# Reshaping an Antibody Interface on a Pentapeptide Repeat Protein

The target was a pentapeptide repeat-containing protein from Oscillatoriales, an order of cyanobacteria; the sequence shown may be one domain of it. Proteins of this family typically coil into a right-handed, four-sided beta helix.

Target sequence: MPSYKEHIVAASELLQRYAAGERKFEQAYLSGANLQGAVLHGIDLEESILTGANLKGADLRGADLSWVDLSQADLSGADLRGACLTRADLNQTNLSRANLLKADLSLTDLSSTNLSEATMPDGKLHQS

The binder was an antibody Fv, a heavy-chain and a light-chain variable domain, numbered here sequentially along each chain.

Starting design: VH: QVQLVQSGAEVKKPGASVKVSCKASGYNFTIYYIHWVRQAPGQGLEWMGWINTDSGKTNYTQMFQGRVTMTRDTSISTAYMEVSRLRSDDTAVYYCARSRLNRLKLHRMDVWGKGTTVTVSS VL: QSALTQPPSASGSPGQSVTISCTGTSSDIGYLFLVSWYQQHPGKAPKLMIYEVSRRPSGVPDRFSGSKSGNTASLTVSGLQAEDEADYYCSSYADDETVVFGGGTKLTVL

Here is the predicted structure of the unmutated complex.
């Protein structure tokens, strides 16, 4: 595990280290990062800040996104199958057309989240 | 509506203890820290500590070492802060405030109680 | 003493802009990239005005803006109005998971 004081602060560094096989990126600061279409399946981003990040179409299958701040992020069309989003902040998050099949959304507030045409954890298509 | 409702003003003698309550409503209590922040007359904001309402874990500023206890009761969405061995310089308004459970957001206190005035006089 | 240094006072006339600085003085302060700003009127609780350096909560007018350069964060209040007269505090977290407030700046509208 990286030390508590060492945070990833750039999308390019994250992607380079992920490509090298690293998966543990807890408490990263990636606010506003451009991660469109990124291949990040199985990544551990627990407790990270991704406020306003661009994650359109990203592959986040099986990712640990528990406690993550995804407020105002764009995850439209992202693949989140089996991802852990327990207690994530999804305020004003765009999850339209996202695939959330078997994702864990426990203890999230979805009242301001865009879920238009998302596949929900139970496999049903979300209306609105 | 999201709010934090604090208990009423207290007047105490030096050496006594005070316990202030902070009742949360309108949101999921267990996904937020509760912080306690005090403000002596004419002074700035002084952070005292937080409690993780999910786990019950606490973190106190060194200045209150051994004198402060923060607890919560999740069944009634209420946090408590107790200061023992009160001194006259503990006279202050004591606020509770919430921040989302994410250690990078500790200082993002988006909802505050109205404060509880504690007066310590000899 | 605070590890976040603010000027004790600032002033401006109605319609002008005022900038309040917040400078980190310790490498143990968390990331100034995450600075929050609070407004406090007399007798009232603080109100969160800015988070993550420059983001505004819903309901905060866009004449309140934040920025940073190097080890200094700034709160700018443009189009100054009488009701902006208040105390302003910056805040960050420290590496030991504690919270730090700046000493506060009293903003006077002339």
């Amino acid at each position: 595990m990286p030390s508590y004081k060492e945070h990833i602060v750039a999308a390019s560094e994250l992607l380079q280290r992920y490509a090298a096989g690293e998966r543990k990126f807890e408490q990263a600061y990636l606010s506003g990062a451009n991660l469109q279409g990124a291949v990040l399946h199985g990544i551990d981003l627990e407790e990270s800040i991704l406020t306003g990040a661009n994650l359109k179409g990203a592959d986040l299958r099986g990712a640990d996104l528990s406690w993550v701040d995804l407020s105002q992020a764009d995850l439209s069309g992202a693949d989140l199958r089996g991802a852990c989003l327990t207690r994530a902040d999804l305020n004003q998050t765009n999850l339209s057309r996202a695939n959330l099949l078997k994702a864990d959304l426990s203890l999230t507030d979805l009242s301001s989240t865009n879920l238009s045409e998302a596949t929900m954890p139970d496999g049903k298509l979300h209306q609105s | 509506q999201v709010q934090l409702v604090q208990s009423g003003a207290e007047v105490k003698k030096p050496g006594a203890s005070v316990k202030v309550s902070c009742k949360a409503s309108g949101y999921n209590f267990t996904i937020y820290y509760i912080h306690w922040v005090r403000q002596a007359p004419g002074q700035g904001l002084e952070w005292m500590g937080w409690i993780n309402t999910d786990s019950g874990k606490t973190n106190y500023t060194q200045m209150f070492q051994g004198r402060v206890t923060m607890t919560r009761d999740t069944s009634i969405s209420t946090a408590y802060m107790e200061v023992s061995r009160l001194r006259s310089d503990d006279t202050a308004v004591y606020y509770c405030a919430r921040s989302r459970l994410n250690r990078l957001k500790l200082h993002r206190m988006d909802v505050w109680g109205k404060g509880t005035t504690v007066t310590v006089s000899s | 003493q605070s590890a976040l240094t603010q000027p004790p006072s600032a002033s401006g006339s109605p319609g002008q802009s005022v900038t309040i600085s917040c400078t980190g003085t310790s490498s143990d302060i968390g990331y100034l990239f995450l600075v929050s700003w609070y407004q406090q009127h007399p007798g009232k609780a603080p109100k969160l005005m800015i988070y993550e350096v420059s983001r505004r909560p819903s309901g905060v007018p866009d004449r309140f803006s934040g920025s940073k350069s190097g080890n200094t964060a700034s709160l700018t209040v443009s189009g100054l109005q009488a009701e902006d007269e208040a105390d302003y505090y910056c805040s960050s977290y420290a590496d030991d998971e504690t919270v730090v407030f700046g000493g506060g700046t009293k903003l006077t509208v002339l």

The site lay on target loops and mixed several characters. E47, D69 and D89 were acidic, R87 was basic, I49 and W67 were greasy, and S31, T51 and Q72 were polar. In the starting model, heavy-chain residues 100 to 108 covered the centre. R100 paired with D89, R103 with E47, and K105 and R108 with D69, while L101 lay against W67 and L104 against Q27 and I49. Heavy-chain I31 and D54 both met R87. On the light chain, F33 and L34 sat against Y29, Y51 reached Q72, and E52 and R55 bonded with S31 and T51.

Structures and outcomes alike were computed by a model that scores predicted interfaces; nothing was measured.

## 1. Heavy-chain N to Y at position 102

The first candidate carried one swap, N to Y at position 102 of the heavy chain. N102 packed against target E47, and its side chain hydrogen-bonded to the backbone of E47 and W67. Predicted affinity fell sharply, and the starting design remained the best design so far. The model found no reliable placement for Y102. Tyrosine is much larger than asparagine and lacks its amide, so it probably could not replace those compact polar contacts.

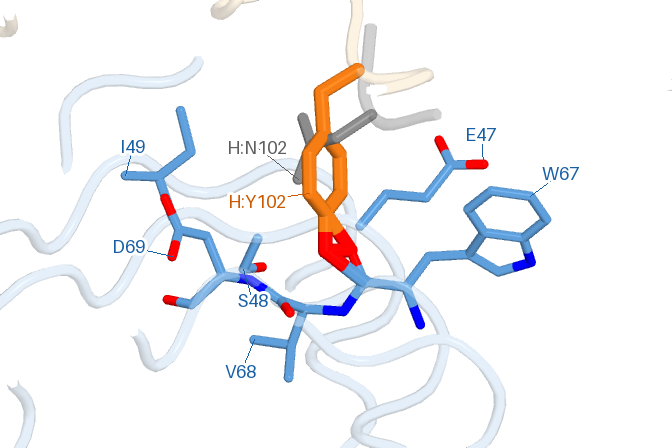
Close-up of N to Y at heavy-chain position 102, with the old side chain in gray, the new one in orange and target residues including E47 and W67 in blue. Each close-up shows one of several predicted models, with close polar atoms joined by dashes; some don't hold up in repeat predictions, and the text doesn't count them.

## 2. Heavy-chain L to W at 104, light-chain Y to N at 51 and E to S at 52

This candidate combined L to W at position 104 of the heavy chain with Y to N at position 51 and E to S at position 52 of the light chain. L104 packed on target Q27 and I49, Y51 hydrogen-bonded to Q72, and E52 hydrogen-bonded to S31 and T51 despite lying near the like-charged D69. The result was a large drop in predicted affinity, so none of the swaps was kept. No new side chain was placed with confidence. The bulk of tryptophan may have been too much beside Q27 and I49, but the three swaps cannot be separated.

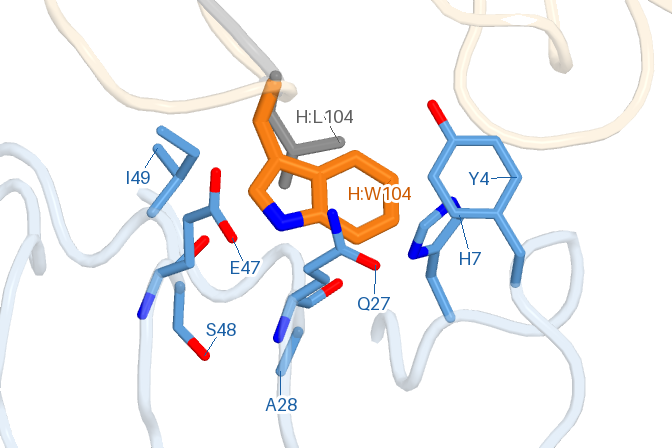
Close-up of L to W at heavy-chain position 104, laid onto the earlier design's pose, with target residues including Q27 and I49.

## 3. Heavy-chain K to E at position 57

Here K became E at position 57 of the heavy chain, a reversal of charge at a residue with no steady target contact. Predicted affinity rose, and E57 was carried forward into the best design so far. The new side chain had no steady contact either, so the modelled contacts do not explain the gain.

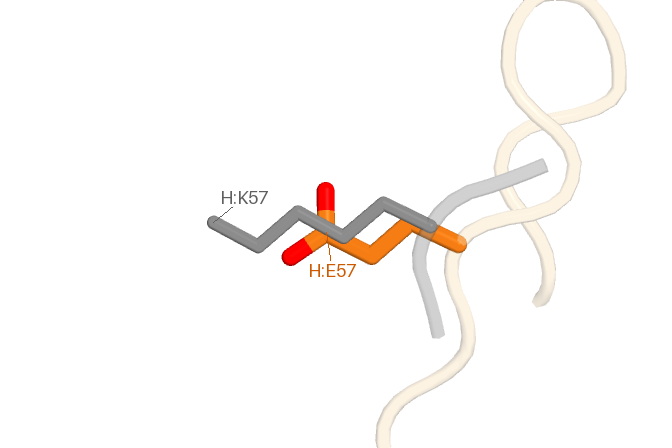
Close-up of K to E at heavy-chain position 57, where no target residue is close enough to be drawn.

## 4. Heavy-chain D to I at 54, light-chain I to F at 29 and A to S at 94

The next candidate changed D to I at position 54 of the heavy chain, plus I to F at position 29 and A to S at position 94 of the light chain. D54 formed a salt bridge with target R87; the two light-chain residues had no steady contact. Predicted affinity collapsed, and the best design so far stood. The model was unsure where all three new residues sat. Isoleucine carries no charge to pair with R87, which is a likely contributor, though not one this combination could prove.

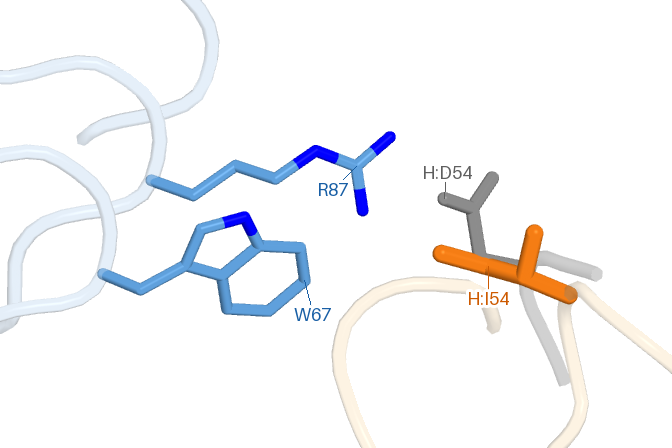
Close-up of D to I at heavy-chain position 54, with target residues W67 and R87.

## 5. Light-chain D to G at position 95

A single light-chain swap, D to G at position 95, removed a side chain that packed on target Y4. Predicted affinity was essentially unchanged, and D95 was retained. G95 made only slight contact with Y4, which suggests that this touch at the edge of the site contributed little.

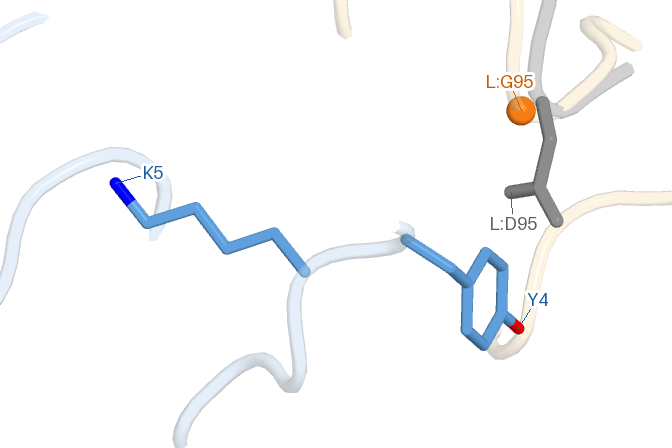
Close-up of D to G at light-chain position 95, with target residues Y4 and K5.

## 6. Heavy-chain I to H at position 31

In this candidate I became H at position 31 of the heavy chain, where the isoleucine packed against target R87. Predicted affinity dropped steeply, leaving the best design so far in place. H31 had no dependable position in the model. Histidine is more polar than isoleucine, so the likely loss was a greasy side chain resting on R87.

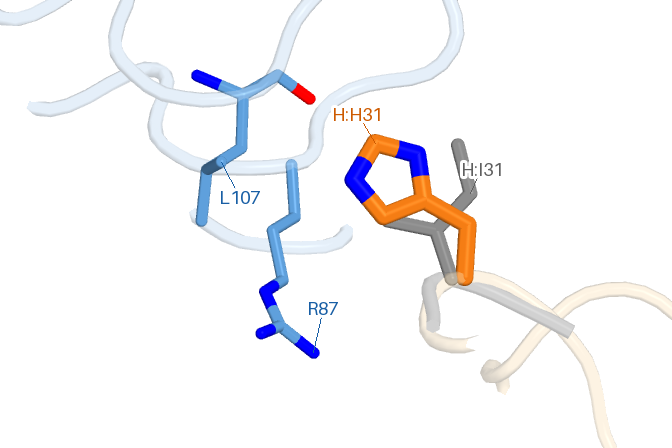
Close-up of I to H at heavy-chain position 31, with target residues R87 and L107.

## 7. Heavy-chain L to Q at 104, light-chain D to Y at 28 and G to W at 30

Three swaps came together: L to Q at position 104 of the heavy chain, and D to Y at position 28 and G to W at position 30 of the light chain. L104 packed on target Q27 and I49, D28 only grazed Y4, and G30 had no steady contact. Predicted affinity was much lower, and all three swaps were dropped. None of the new residues could be placed reliably. Glutamine is a poor greasy partner for I49, which may have mattered, but the light-chain swaps were not ruled out.

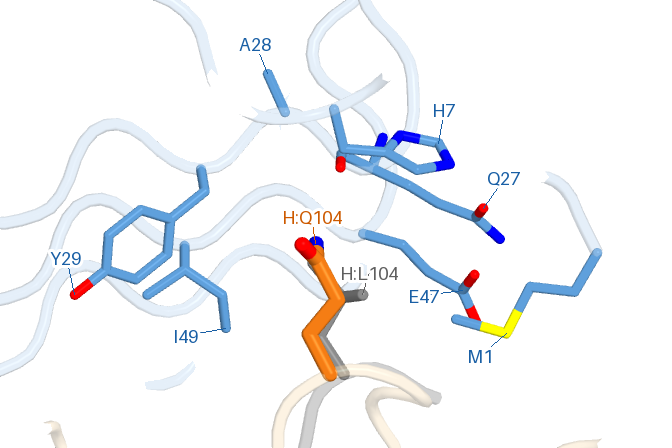
Close-up of L to Q at heavy-chain position 104, with target residues including Q27 and I49.

## 8. Heavy-chain I to V at 31 and L to Y at 106, light-chain Y to R at 93

This candidate joined I to V at position 31 and L to Y at position 106 of the heavy chain with Y to R at position 93 of the light chain. I31 packed on target R87, while L106 and Y93 had no steady contacts. Predicted affinity fell, though less severely than in the steepest drops, and the best design so far was kept. V31 rested on R87 and L107, R93 packed on Y4, and Y106 touched nothing steadily. Meanwhile, heavy-chain R103 lost its salt bridge with E47, a plausible part of the cost, whichever swap caused it.

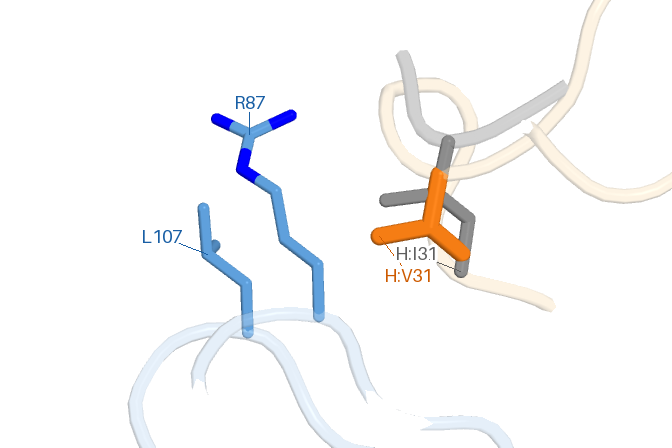
Close-up of I to V at heavy-chain position 31, with target residues R87 and L107.

## 9. Heavy-chain L to F at 101, light-chain G to W at 30 and Y to D at 51

Next came L to F at position 101 of the heavy chain, with G to W at position 30 and Y to D at position 51 of the light chain. L101 packed on target W67, Y51 hydrogen-bonded to Q72, and G30 had no steady contact. The model predicted far weaker binding, so the swaps were discarded. It gave no trustworthy position for any of them. Phenylalanine is bulkier than leucine and may have fitted poorly against W67, but the blame remains shared.

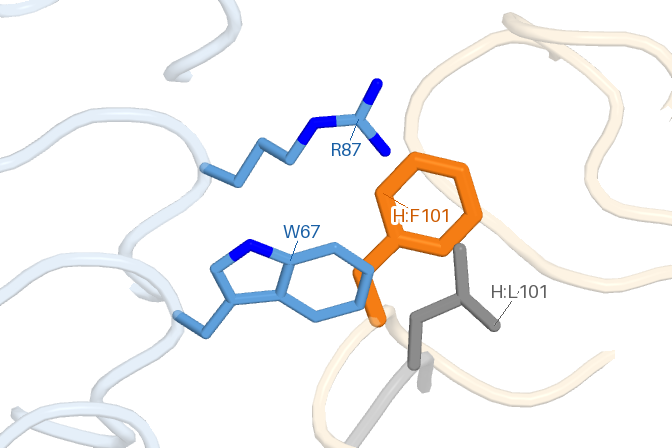
Close-up of L to F at heavy-chain position 101, with target residues W67 and R87.

## 10. Heavy-chain L to I at 104 and K to R at 105, light-chain D to S at 28

Two heavy-chain swaps, L to I at position 104 and K to R at position 105, were joined by D to S at position 28 of the light chain. L104 packed on target Q27 and I49. K105 packed on I49 and D69 and formed salt bridges with D69 and D89, while D28 just brushed Y4. Predicted affinity fell by a wide margin, and the best design so far did not change. The new residues had no confident placement. Isoleucine is as greasy as leucine but branched differently, so shape at position 104 may have counted; the combination leaves that open.

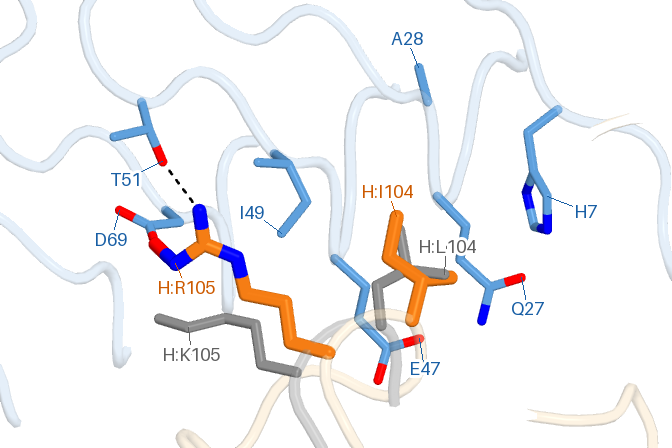
Close-up of L to I at position 104 and K to R at position 105 of the heavy chain, with target residues including Q27, I49 and D69.

## 11. Heavy-chain N to K at 102, light-chain Y to I at 31 and L to F at 34

This candidate held N to K at position 102 of the heavy chain, and Y to I at position 31 and L to F at position 34 of the light chain. N102 packed on target E47 and its side chain hydrogen-bonded to the backbone of E47 and W67; Y31 packed on Y4, and L34 on Y29. Predicted affinity again fell heavily, and nothing was carried forward. All three replacements were left without a clear position. Lysine is longer than asparagine and charged, so it may have been a poor substitute at 102, but no single swap can be held responsible.

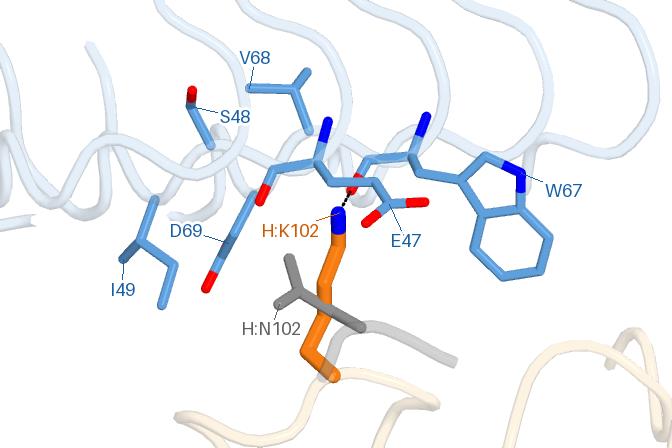
Close-up of N to K at heavy-chain position 102, with target residues including E47 and W67.

## 12. Heavy-chain N to T at 28, T to A at 53 and K to R at 105

All three swaps were on the heavy chain: N to T at position 28, T to A at position 53 and K to R at position 105. N28 lightly touched target L107, T53 had no steady contact, and K105 packed on I49 and D69 with salt bridges to D69 and D89. Predicted affinity rose, and all three swaps entered the best design so far. R105 kept every contact of K105, as its matching positive charge would suggest, while T28 and A53 made no steady contact. The side chain of N102 also gained a hydrogen bond to the backbone of S48. Which swap produced the gain is unknown.

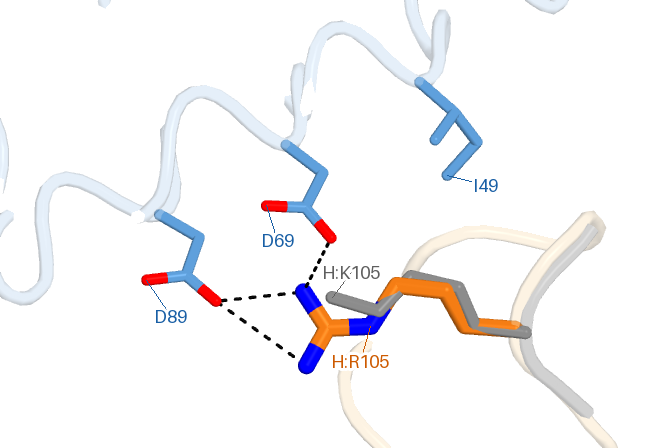
Close-up of K to R at heavy-chain position 105, with target residues I49, D69 and D89.

## 13. Heavy-chain R to Y at position 105

The newly installed R105 was changed from R to Y, again on the heavy chain. It packed on target I49 and D69 and paired with both D69 and D89. Predicted affinity plunged, and R105 stayed. The model could not position Y105 with confidence. A bulky aromatic ring was probably hard to accommodate here.

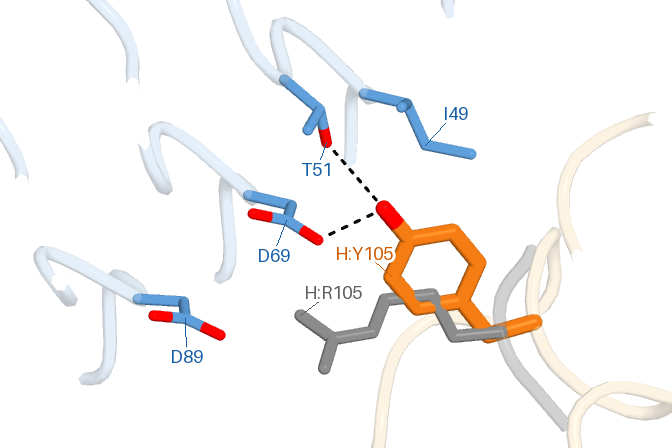
Close-up of R to Y at heavy-chain position 105, with target residues I49, T51, D69 and D89.

## 14. Heavy-chain D to N at 54 and N to Y at 102, light-chain Y to I at 31

This candidate paired D to N at position 54 and N to Y at position 102 of the heavy chain with Y to I at position 31 of the light chain. D54 held its salt bridge with target R87. N102 packed on E47 and its side chain hydrogen-bonded to the backbone of E47, S48 and W67, while Y31 now packed on H7. Predicted affinity was far lower, and the best design so far survived intact. No replacement had a reliable pose. The N to Y swap at 102 had been just as damaging alone, so its size may suffice as an explanation; the other two swaps remain unjudged.

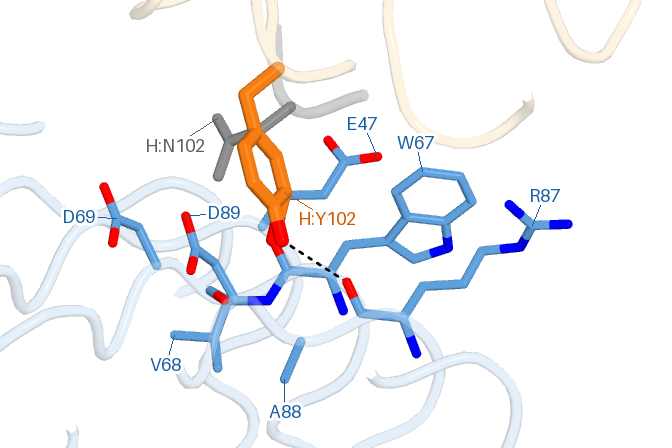
Close-up of N to Y at heavy-chain position 102, with target residues including E47, W67 and R87.

## 15. Light-chain Y to R at position 93

Y to R at position 93 of the light chain, earlier seen in a combination, was now tested alone. Y93 had no steady target contact. Predicted affinity rose, and R93 joined the best design so far. R93 made no steady contact itself, and heavy-chain R105 stopped packing on D69, so the contacts offer no explanation for the gain.

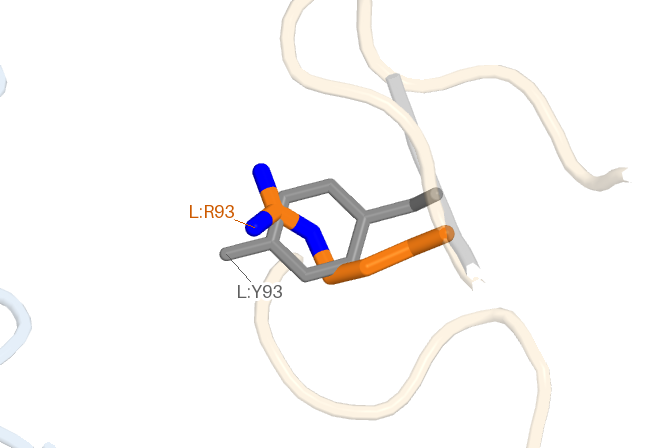
Close-up of Y to R at light-chain position 93, where no target residue is close enough to be drawn.

## 16. Heavy-chain R to A at position 105

Position 105 of the heavy chain was revisited with R to A. R105 packed on target I49 and formed salt bridges with D69 and D89. Predicted affinity hardly moved, and R105 was retained. A105 made only a light touch on I49, and both salt bridges were gone. Those charge pairs therefore seem to have added little, which makes size a likelier reason than lost charge for the failure of tyrosine here.

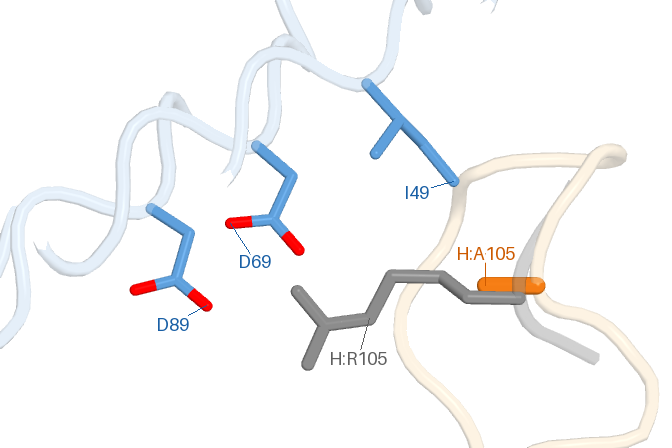
Close-up of R to A at heavy-chain position 105, with target residues I49, D69 and D89.

## 17. Heavy-chain D to E at position 54

The last candidate changed D to E at position 54 of the heavy chain, where D54 formed a salt bridge with target R87. Predicted affinity was about level, and D54 was kept. E54 formed the same salt bridge, as expected of a side chain with the same negative charge and slightly greater length.

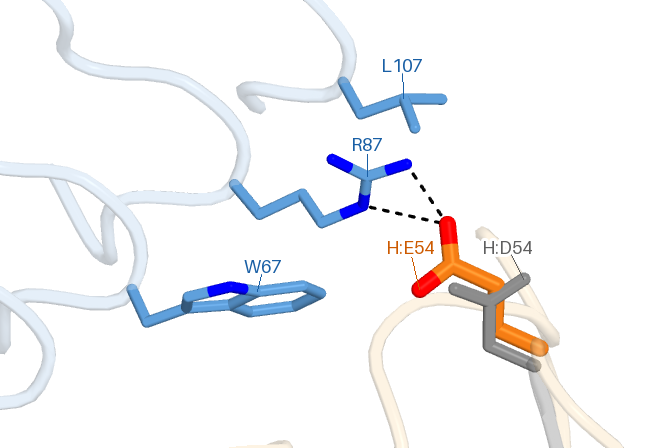
Close-up of D to E at heavy-chain position 54, with target residues W67, R87 and L107.

## The final design

The overall best was the design reached with R93. It carried T28, A53, E57 and R105 on the heavy chain and R93 on the light chain, and its predicted affinity was far above that of the starting design.

Final design: VH: QVQLVQSGAEVKKPGASVKVSCKASGYTFTIYYIHWVRQAPGQGLEWMGWINADSGETNYTQMFQGRVTMTRDTSISTAYMEVSRLRSDDTAVYYCARSRLNRLRLHRMDVWGKGTTVTVSS VL: QSALTQPPSASGSPGQSVTISCTGTSSDIGYLFLVSWYQQHPGKAPKLMIYEVSRRPSGVPDRFSGSKSGNTASLTVSGLQAEDEADYYCSSRADDETVVFGGGTKLTVL

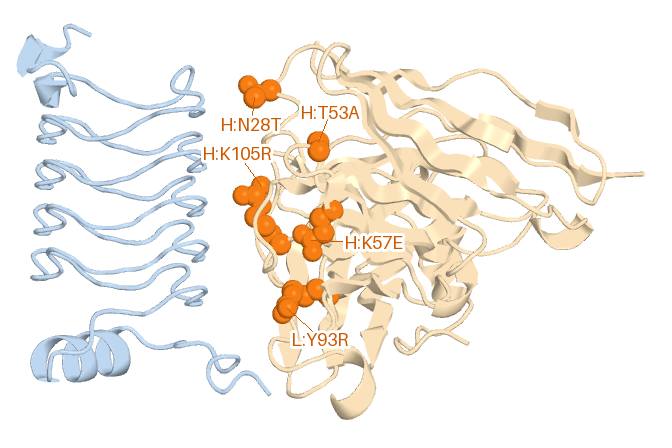
The whole final complex, with the target in pale blue, the binder in pale orange and the side chains that differ from the start as orange spheres.

## What this target wants from a binder

The predictions favored a compact amide at heavy-chain 102, where N102 bonded to the backbone of target E47, S48 and W67. Tyrosine failed there alone, and lysine failed in company. At heavy-chain 31 they favored a greasy side chain against R87: histidine was costly alone, while valine kept the contact but came in a weaker combination. At heavy-chain 54, an acid facing R87 was the safe choice, since D and E scored alike; I and N appeared only in failed combinations.

Heavy-chain 105 tolerated lysine, arginine and even alanine, so a positive charge facing D69 and D89 was acceptable but not essential, and tyrosine was best avoided. Leucine was the prudent choice at heavy-chain 104, beside Q27 and I49, and at 101, beside W67, although their replacements were never tested alone. The same caution covers light-chain Y31, L34, Y51 and E52, and the swap to tryptophan at light-chain 30, which appeared in two failed combinations. Heavy-chain R100, R103 and R108 and light-chain R55 made polar or charged contacts in the final model, but were never varied.

Finally, E57 and R93 improved the predictions without steady contacts of their own. Positions outside the direct interface therefore deserved testing, one swap at a time where possible.